Interviewer: How does the starting design, a 79-residue minibinder, sit on its target, the putative hydrolase YxeP from Clostridium?

Target: MEEEEIKKLKELVCSTIEKNAEKIINFSKSVEKEPELGFKEEKTSKKVKNIFDEIGLRYRDGLALTGVKAKLKDQCEGVNVAVLGELDAVICRGNKNSNPETGAAHTCGHHLQLGALIGAAVGLKLSGISDKLDGNVTFFCGTFRGMY

Starting design: GYKHYRFRFNVRGEPVTARVYQEEPMSEDAINMTKFVVSEHFDVDTPDVKLIEWEFVGFVDDSEGLPGFHMTIPIQRNQ

Modelled complex:
């Protein structure tokens, strides 16, 4: 492992994300425009699966009704890193920051975090660096708040 | 910045370590999310993931963290 090699891999992933930035941004905007309550996020879950299909990332769905799990590599030895994104959102009526009186603050930002998860999946899968990684990455999308 | 927590589980008799990196203080919801993630990793029912203990380890330098993610959980089977 060399610092120069890691830097080149990071640059390749970032370049891949930039080449797909419009798709990633449009995904986040689409989720924001169609917010869904927990365990009823059928459209949000489908949007995630559509991106995974487009980039060739295999996934399992139906986790706690609407959840989706995808592994960067089908099989891997070593450490598995789980990255979580929340499907559920509070309907944000304003075009400004979340209002603590309405409770929107806890979930309004999560469409951006879900977008970041999608960006990472796109970048890691389409850059072709997955075979150079020591471990695996698993992307979990679901309704985690209040699940238990 | 990101906070680093270490979880120790027993999963059907096997010791497992999960490390949780998140900005928020630890909460019951985060513990339950961690159990769920571990159960999905090992393909077991969530009740089979028994929490032994968790602890706050420290803060993580942003340059070394996983930027842009709400929560990340490295999972490692103990030997």
């Amino acid at each position: 492992m060399e610092e120069e090699e890691i830097k080149k891999l990071k640059e390749l992933v970032c370049s891949t994300i930039e080449k797909n930035a419009e798709k990633i941004i449009n995904f986040s905007k689409s989720v924001e425009k169609e917010p869904e309550l927990g365990f009823k996020e059928e459209k949000t879950s489908k949007k995630v699966k559509n991106i995974f299909d487009e980039i060739g990332l295999r996934y399992r769905d139906g986790l706690a009704l609407t959840g989706v799990k995808a592994k960067l590599k089908d099989q891997c030895e070593g450490v598995n890193v789980a990255v979580l994104g929340e499907l559920d959102a509070v309907i944000c009526r304003g075009n400004k920051n979340s209002n603590p009186e309405t409770g929107a603050a806890h979930t309004c930002g999560h469409h951006l975090q879900l977008g970041a998860l999608i960006g990472a999946a796109v970048g890691l899968k389409l850059s072709g660096i997955s075979d150079k990684l020591d471990g695996n990455v698993t992307f979990f999308c679901g309704t985690f708040r209040g699940m238990y | 910045g990101y906070k680093h927590y270490r979880f120790r589980f027993n999963v059907r008799g096997e010791p497992v370590t999960a490390r949780v990196y998140q900005e928020e203080p630890m909460s019951e919801d985060a513990i339950n999310m961690t159990k769920f993630v571990v159960s999905e990793h090992f393909d077991v029912d969530t009740p089979d993931v028994k929490l032994i203990e968790w602890e706050f380890v420290g803060f993580v330098d942003d340059s070394e963290g996983l930027p842009g993610f709400h929560m990340t959980i490295p999972i490692q089977r103990n030997q």

Designer: All structures and effects here are computed, not measured, and real binding may differ. The binder's fourth strand pairs with a target strand, with Met71, Ile73 and Ile75 making backbone hydrogen bonds to target Leu84, Ala82 and Asn80. Its first helix lays Met33, Phe36 and Val37 across a hydrophobic patch formed by target Leu84, Phe140, Phe144 and Met147. From a loop, binder Phe69 reaches a target helix.

Interviewer: Binder Val37 rests against target Leu84 and Phe140. What does Val37→Ser do to binding?

Designer: It is predicted to weaken binding severely. The variant cannot be placed reliably on the target, so its contacts are unknown. A small polar serine probably covers this greasy patch poorly. Valine stays.

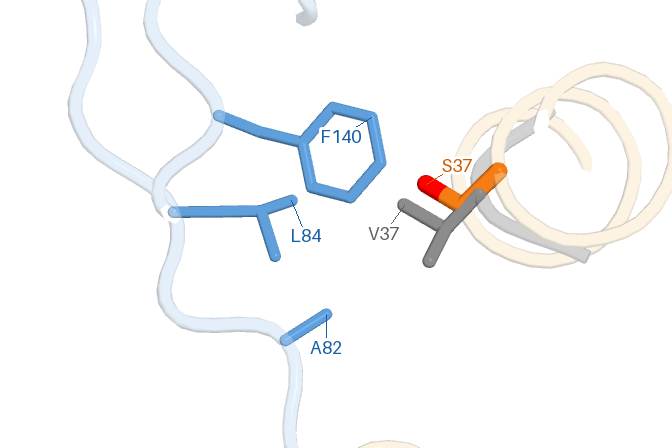
Val37→Ser, overlaid on the earlier design's pose, with the old side chain in gray, the new one in orange and target Ala82, Leu84 and Phe140 in blue. Only one of the repeated predictions is pictured each time, with dashes for its possible hydrogen bonds; a bond that most other predictions lack is treated as absent in the text.

Interviewer: In the binder's loop, His70 touches target Gln113. Explain what His70→Asn does.

Designer: It leaves predicted binding about the same. Asparagine still touches target Gln113 and forms a hydrogen bond with Glu86. That bond may only repay the cost of taking both groups away from water. The replacement is not kept.

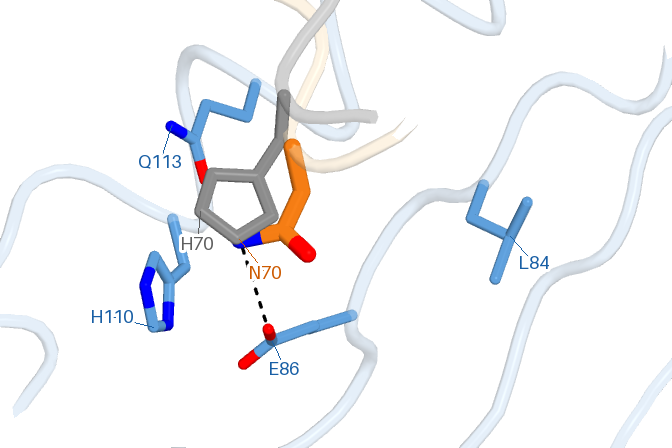
His70→Asn beside target Leu84, Glu86, His110 and Gln113.

Interviewer: Pro74, in the binder's fourth strand, only grazes target Val79, Asn80 and Val81. Gain, loss or no change from Pro74→Val?

Designer: A large predicted gain. Valine settles against target Val81. In the binder's helix, Met33 picks up target Tyr148 and Phe36 picks up target Phe140, though His41 loses its hydrogen bond to target Asn80. Proline lacks a backbone NH and distorts strands, whereas valine favors them, so a more regular pairing strand may matter alongside the new contact. This becomes the parent sequence, the design that further replacements build on.

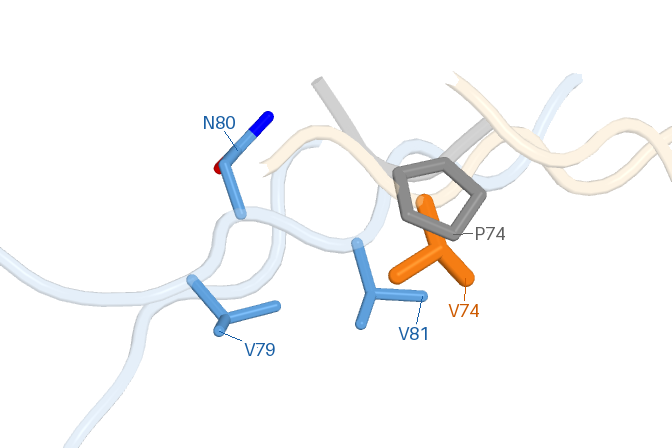
Pro74→Val alongside target Val79, Asn80 and Val81.

Interviewer: Next door, binder Ile73 bonds to the backbone of target Ala82 and leans on Leu84. What does Ile73→Leu do to binding?

Designer: It weakens modelled binding. The backbone bond survives, but the contact with target Leu84 goes, as does that between binder Val74 and target Val81. Leucine branches farther from the backbone, which probably suits both the strand and this surface less well. Isoleucine stays.

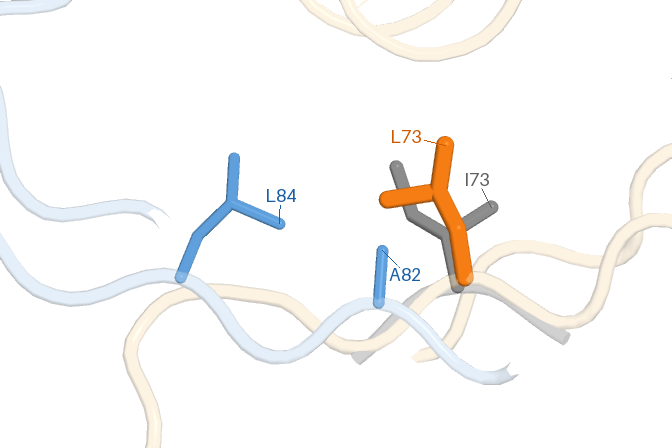
Ile73→Leu with target Ala82 and Leu84.

Interviewer: On the binder's helix, Phe36 contacts target Phe140 and Met147, and Val37 contacts target Leu84 and Phe140. Explain what Phe36→Tyr/Val37→Asp does.

Designer: The pair is expected to impair binding greatly. Tyrosine keeps only target Phe140, aspartate hardly engages, and binder Glu40 loses its salt bridge to target Lys69. A charge against a hydrophobic patch is a plausible cause, but this round cannot separate the two replacements. Both are dropped.

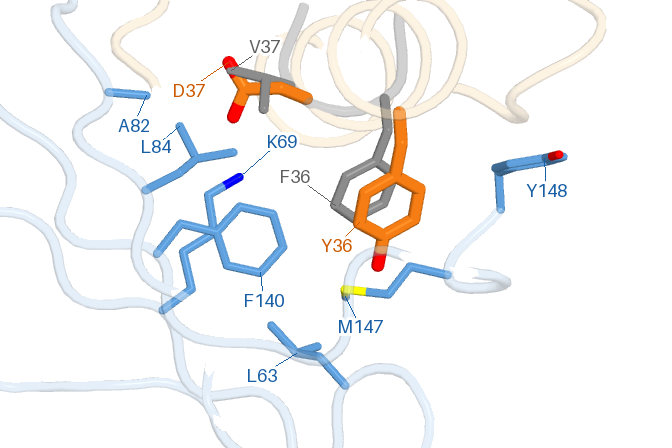
Phe36→Tyr/Val37→Asp among target residues including Lys69, Leu84, Phe140 and Met147.

Interviewer: In the current parent sequence, His70 hydrogen-bonds to target Glu86 and also touches Gln113 and Phe144. Gain, loss or no change from His70→Val?

Designer: No real change is predicted. Valine makes only glancing contact, while binder Phe69 gives up target Val83, Ala116 and Leu117 and gains a backbone hydrogen bond to Gln113. The contacts don't explain why so much rearrangement costs so little. Histidine remains.

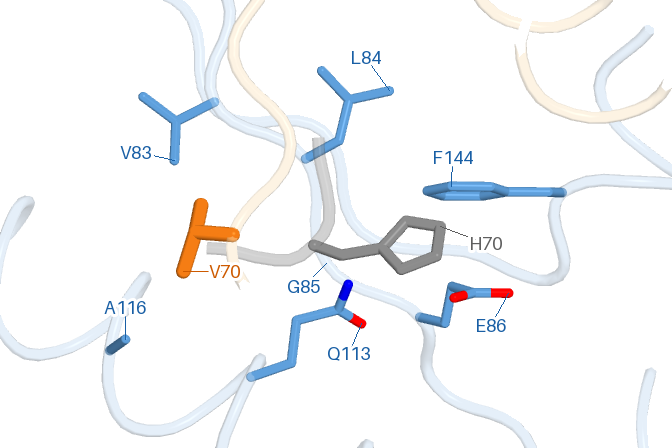
His70→Val near target Val83, Leu84, Glu86, Gln113, Ala116 and Phe144.

Interviewer: Return to binder Phe36, on target Phe140 and Met147, and binder Val37, on target Leu84 and Phe140. What does Phe36→Ile/Val37→Ile do to binding?

Designer: It sharply weakens computed binding. Binder Ile36 holds target Met147 but loses Phe140, binder Ile37 keeps valine's partners, and binder Met33 loses target Tyr148. Staying hydrophobic is apparently not enough. The missing ring or the extra bulk at 37 could be responsible, and neither replacement is carried forward.

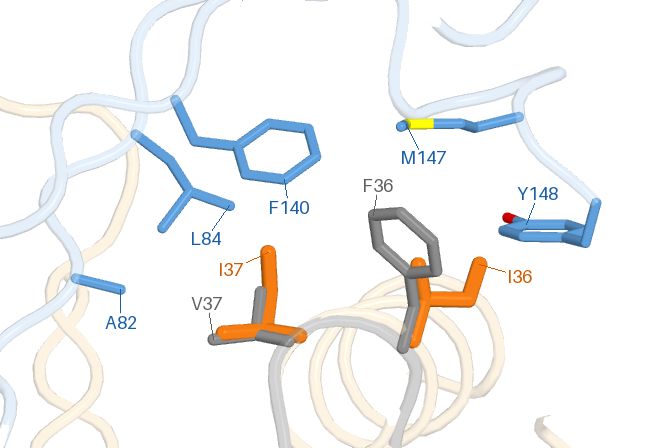
Phe36→Ile/Val37→Ile facing target Ala82, Leu84, Phe140, Met147 and Tyr148.

Interviewer: Explain what Phe36→Ser does alone, taking that binder ring away from target Phe140 and Met147.

Designer: It impairs predicted binding. Serine hydrogen-bonds to the backbone of target Met147 and touches Tyr148, but no longer reaches Phe140. The polar bond seems a poor substitute for a broad aromatic contact, so phenylalanine stays.

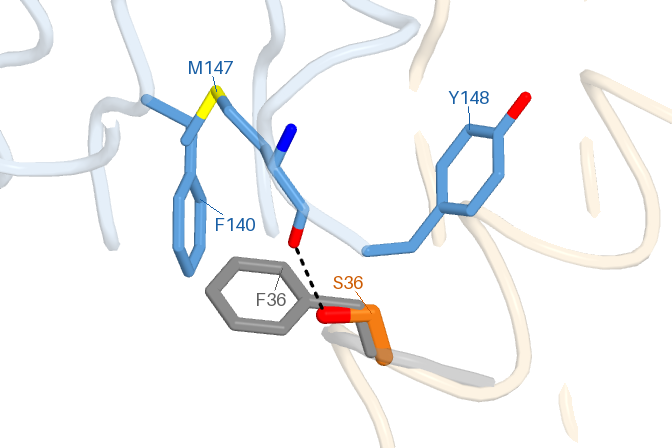
Phe36→Ser with target Phe140, Met147 and Tyr148.

Interviewer: Binder Phe42, in the first helix, has no consistent target contact, and binder Thr72, in the fourth strand, just brushes target Val81 and Ala82. Gain, loss or no change from Phe42→Tyr/Thr72→Ile?

Designer: A predicted gain. Tyrosine still has no stable partner on the target and isoleucine brushes the same residues, so the contacts offer no explanation. The pair might steady the binder's own fold, though neither can be credited alone. Both enter the parent sequence.

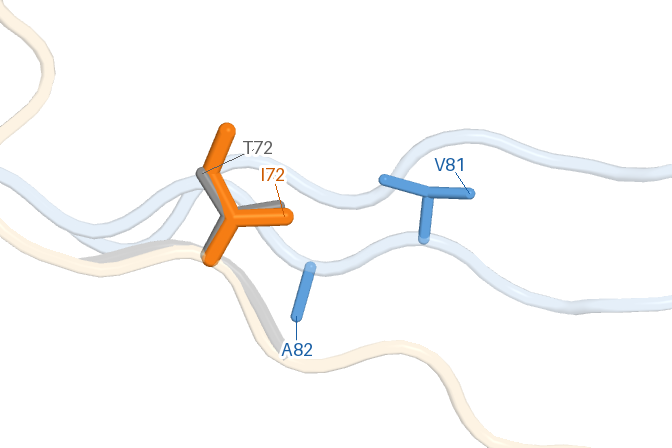
Thr72→Ile next to target Val81 and Ala82.

Interviewer: Glu40, on the binder's helix, now forms salt bridges with target Arg60 and Lys69 and touches Phe140. What does Glu40→Asp do to binding?

Designer: It strengthens modelled binding. Aspartate gives up target Arg60, keeps Phe140, and lies against Lys69 while retaining that salt bridge. The shorter side chain has less flexibility to lose, which may make a snug charge pair worth more than a longer reach. Asp40 joins the parent sequence.

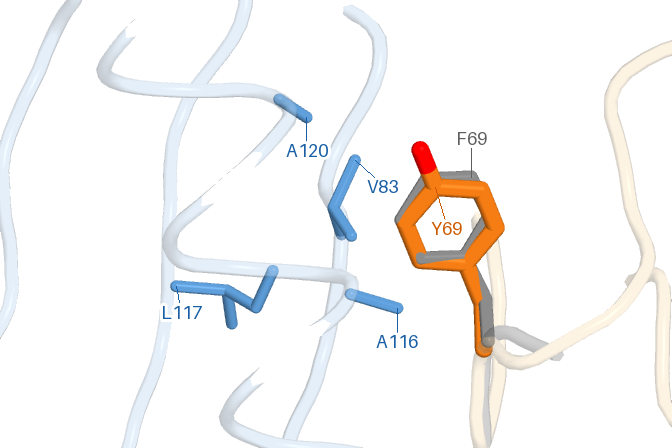
Phe69→Tyr with target Val83, Ala116, Leu117 and Ala120.

Interviewer: That round comes after one more on the parent sequence still carrying Glu40, so step back to it. Binder Asn32, in the helix, touches target Tyr148, and binder Phe69 sits among target Val83, Ala116, Leu117 and Ala120. Explain what Asn32→Glu/Phe69→Tyr does.

Designer: It is predicted to impair binding. Both new residues keep the same partners, so the contacts don't reveal why. A hydroxyl in a nonpolar pocket could be costly, as could the new charge at 32. Neither is kept, and Glu40→Asp follows on the unchanged parent sequence.

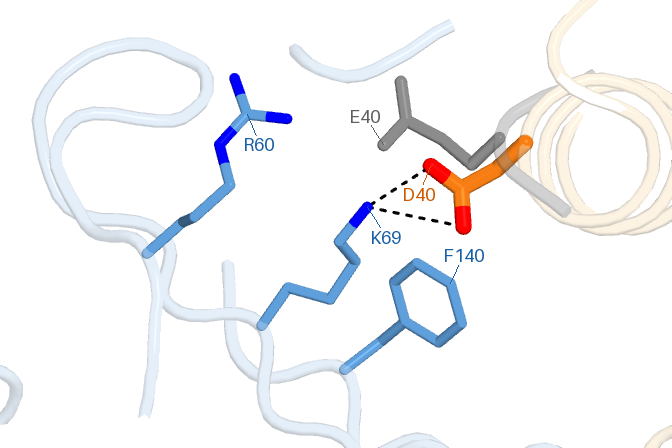
Glu40→Asp with target Arg60, Lys69 and Phe140.

Interviewer: With Asp40 in place, consider Glu53, in the binder's third strand, which makes no lasting contact with the target. Gain, loss or no change from Glu53→Ser?

Designer: Essentially no change in computed binding. Serine doesn't engage the target either, as one might expect away from the interface. Glutamate stays.

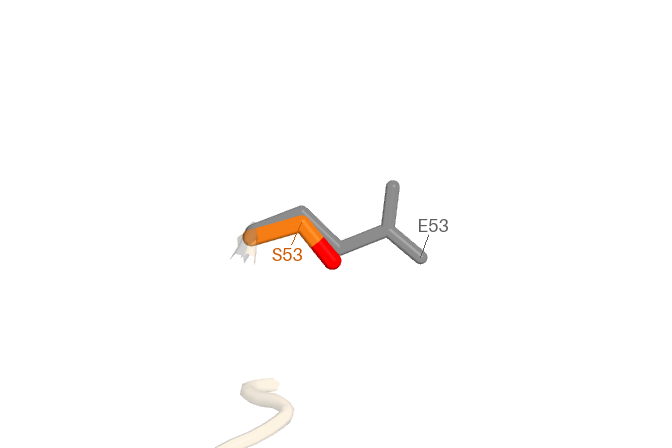
Glu53→Ser, with no target residue near enough to draw.

Interviewer: Binder Phe69 fills the space between target Val83, Ala116, Leu117 and Ala120. What does Phe69→Asn do to binding?

Designer: It weakens predicted binding. Asparagine loses those contacts and merely skims target Gln113, while binder His70 lets go of target Leu84 and Glu86. A small amide probably cannot stand in for the ring on this nonpolar surface. The parent sequence keeps phenylalanine.

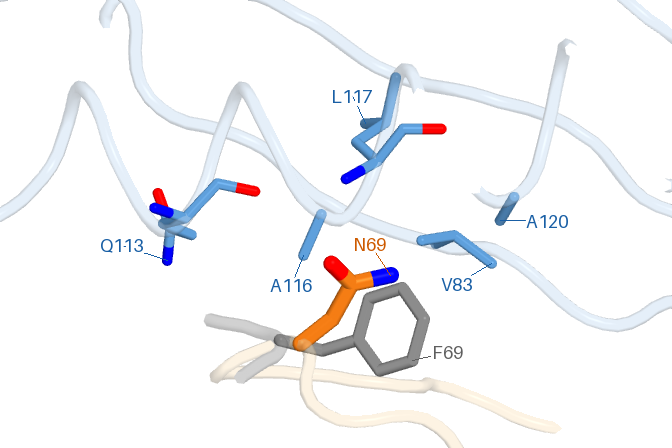
Phe69→Asn near target Val83, Gln113, Ala116, Leu117 and Ala120.

Interviewer: His41, on the binder's helix, lies against target Asn80. Explain what His41→Asn does.

Designer: It is expected to leave binding much as it is. Asparagine keeps the contact and adds a hydrogen bond to target Asn80. Either polar side chain seems adequate here, and histidine is retained.

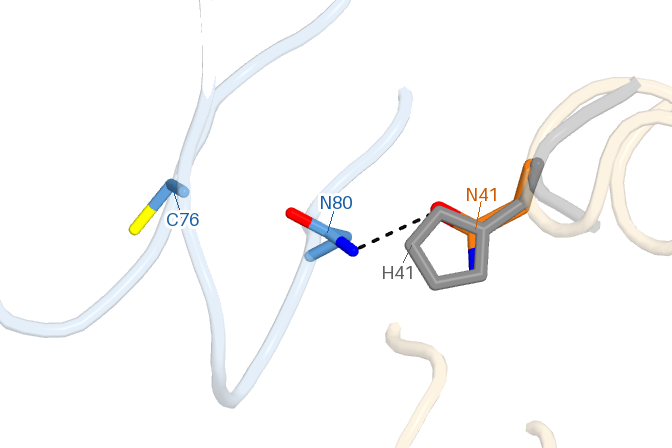
His41→Asn beside target Cys76 and Asn80.

Interviewer: On the same helix, binder Met33 spans target Leu84, Phe144, Met147 and Tyr148. Gain, loss or no change from Met33→Ile?

Designer: No notable change is predicted. Isoleucine keeps only target Phe144 and Tyr148, and binder His70 loses its contact with target Phe144. Covering those aromatic residues may be enough at position 33. Methionine stays.

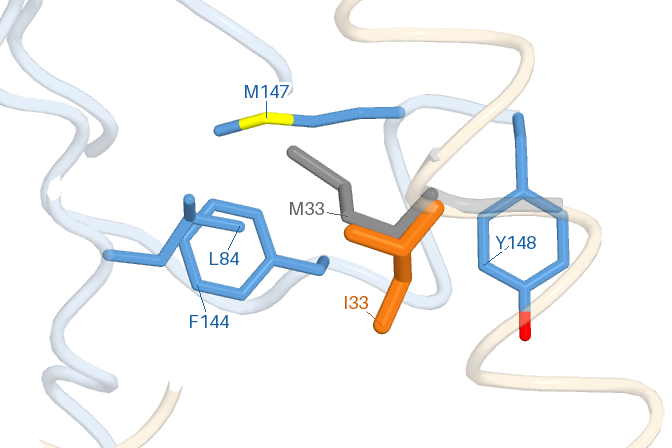
Met33→Ile against target Leu84, Phe144, Met147 and Tyr148.

Interviewer: Binder Asp40 pairs with target Lys69 and touches Phe140. Binder His70 hydrogen-bonds to target Glu86 and contacts Leu84, Gln113 and Phe144. What does Asp40→Glu/His70→Leu do to binding?

Designer: It weakens modelled binding drastically. Glutamate again bridges target Arg60 and Lys69, while leucine trades histidine's partners for target Ala116. Binder Phe69 shifts from target Val83 and Leu117 toward Leu112 and Gln113. Undoing the favorable aspartate probably explains part of the loss. The altered loop may add to it, although valine at 70 also disturbs the loop at little cost. Both replacements are discarded.

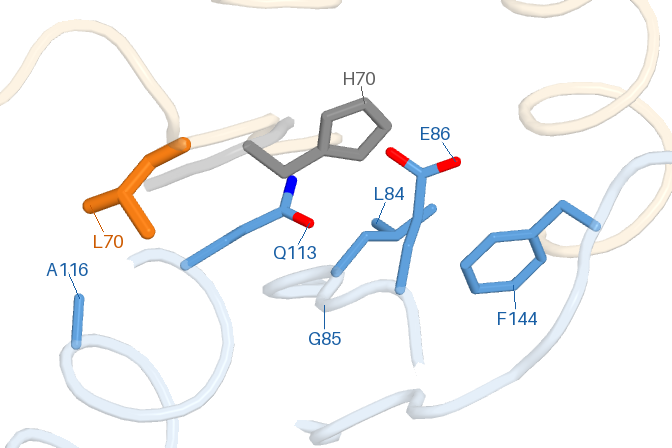
His70→Leu among target Leu84, Gly85, Glu86, Gln113, Ala116 and Phe144.

Interviewer: Which design comes out best overall?

Designer: The one carrying Glu40→Asp/Phe42→Tyr/Thr72→Ile/Pro74→Val. It is predicted to bind far better than the starting design, and its interface is modelled with confidence.

Final design: GYKHYRFRFNVRGEPVTARVYQEEPMSEDAINMTKFVVSDHYDVDTPDVKLIEWEFVGFVDDSEGLPGFHMIIVIQRNQ

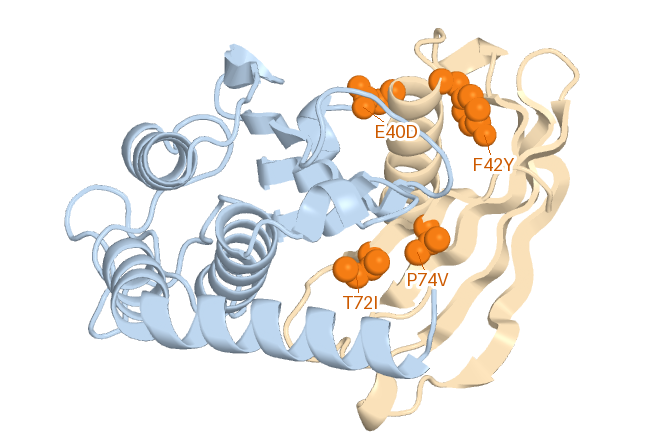
The whole final complex, with the target in pale blue, the binder in pale orange and the side chains that differ from the start as orange spheres.

Interviewer: So what does this target want from a binder?

Designer: The predictions favor a regular strand that pairs with target Asn80, Ala82 and Leu84 through the backbone of binder positions 71, 73 and 75. Side chains that branch close to the backbone suit it, with isoleucine preferred over leucine at 73 and valine strongly preferred over proline at 74. Binder Ile72 and Tyr42 are favored as a pair, for reasons that remain unclear.

On the binder's helix, they favor well-fitted hydrophobic residues over the patch around target Leu84 and Phe140: phenylalanine at 36, valine at 37, and either methionine or isoleucine at 33. Position 40 does better with the short acid aspartate facing target Lys69, and 41 accepts histidine or asparagine. In the binder's loop, phenylalanine at 69 suits the nonpolar pocket, while 70 tolerates histidine, asparagine or valine.

The predictions argue against small polar residues at binder positions 36, 37 and 69, and against assuming that any hydrophobic residue can replace another. They also give little reason to chase an extra hydrogen bond, especially at the expense of hydrophobic contact.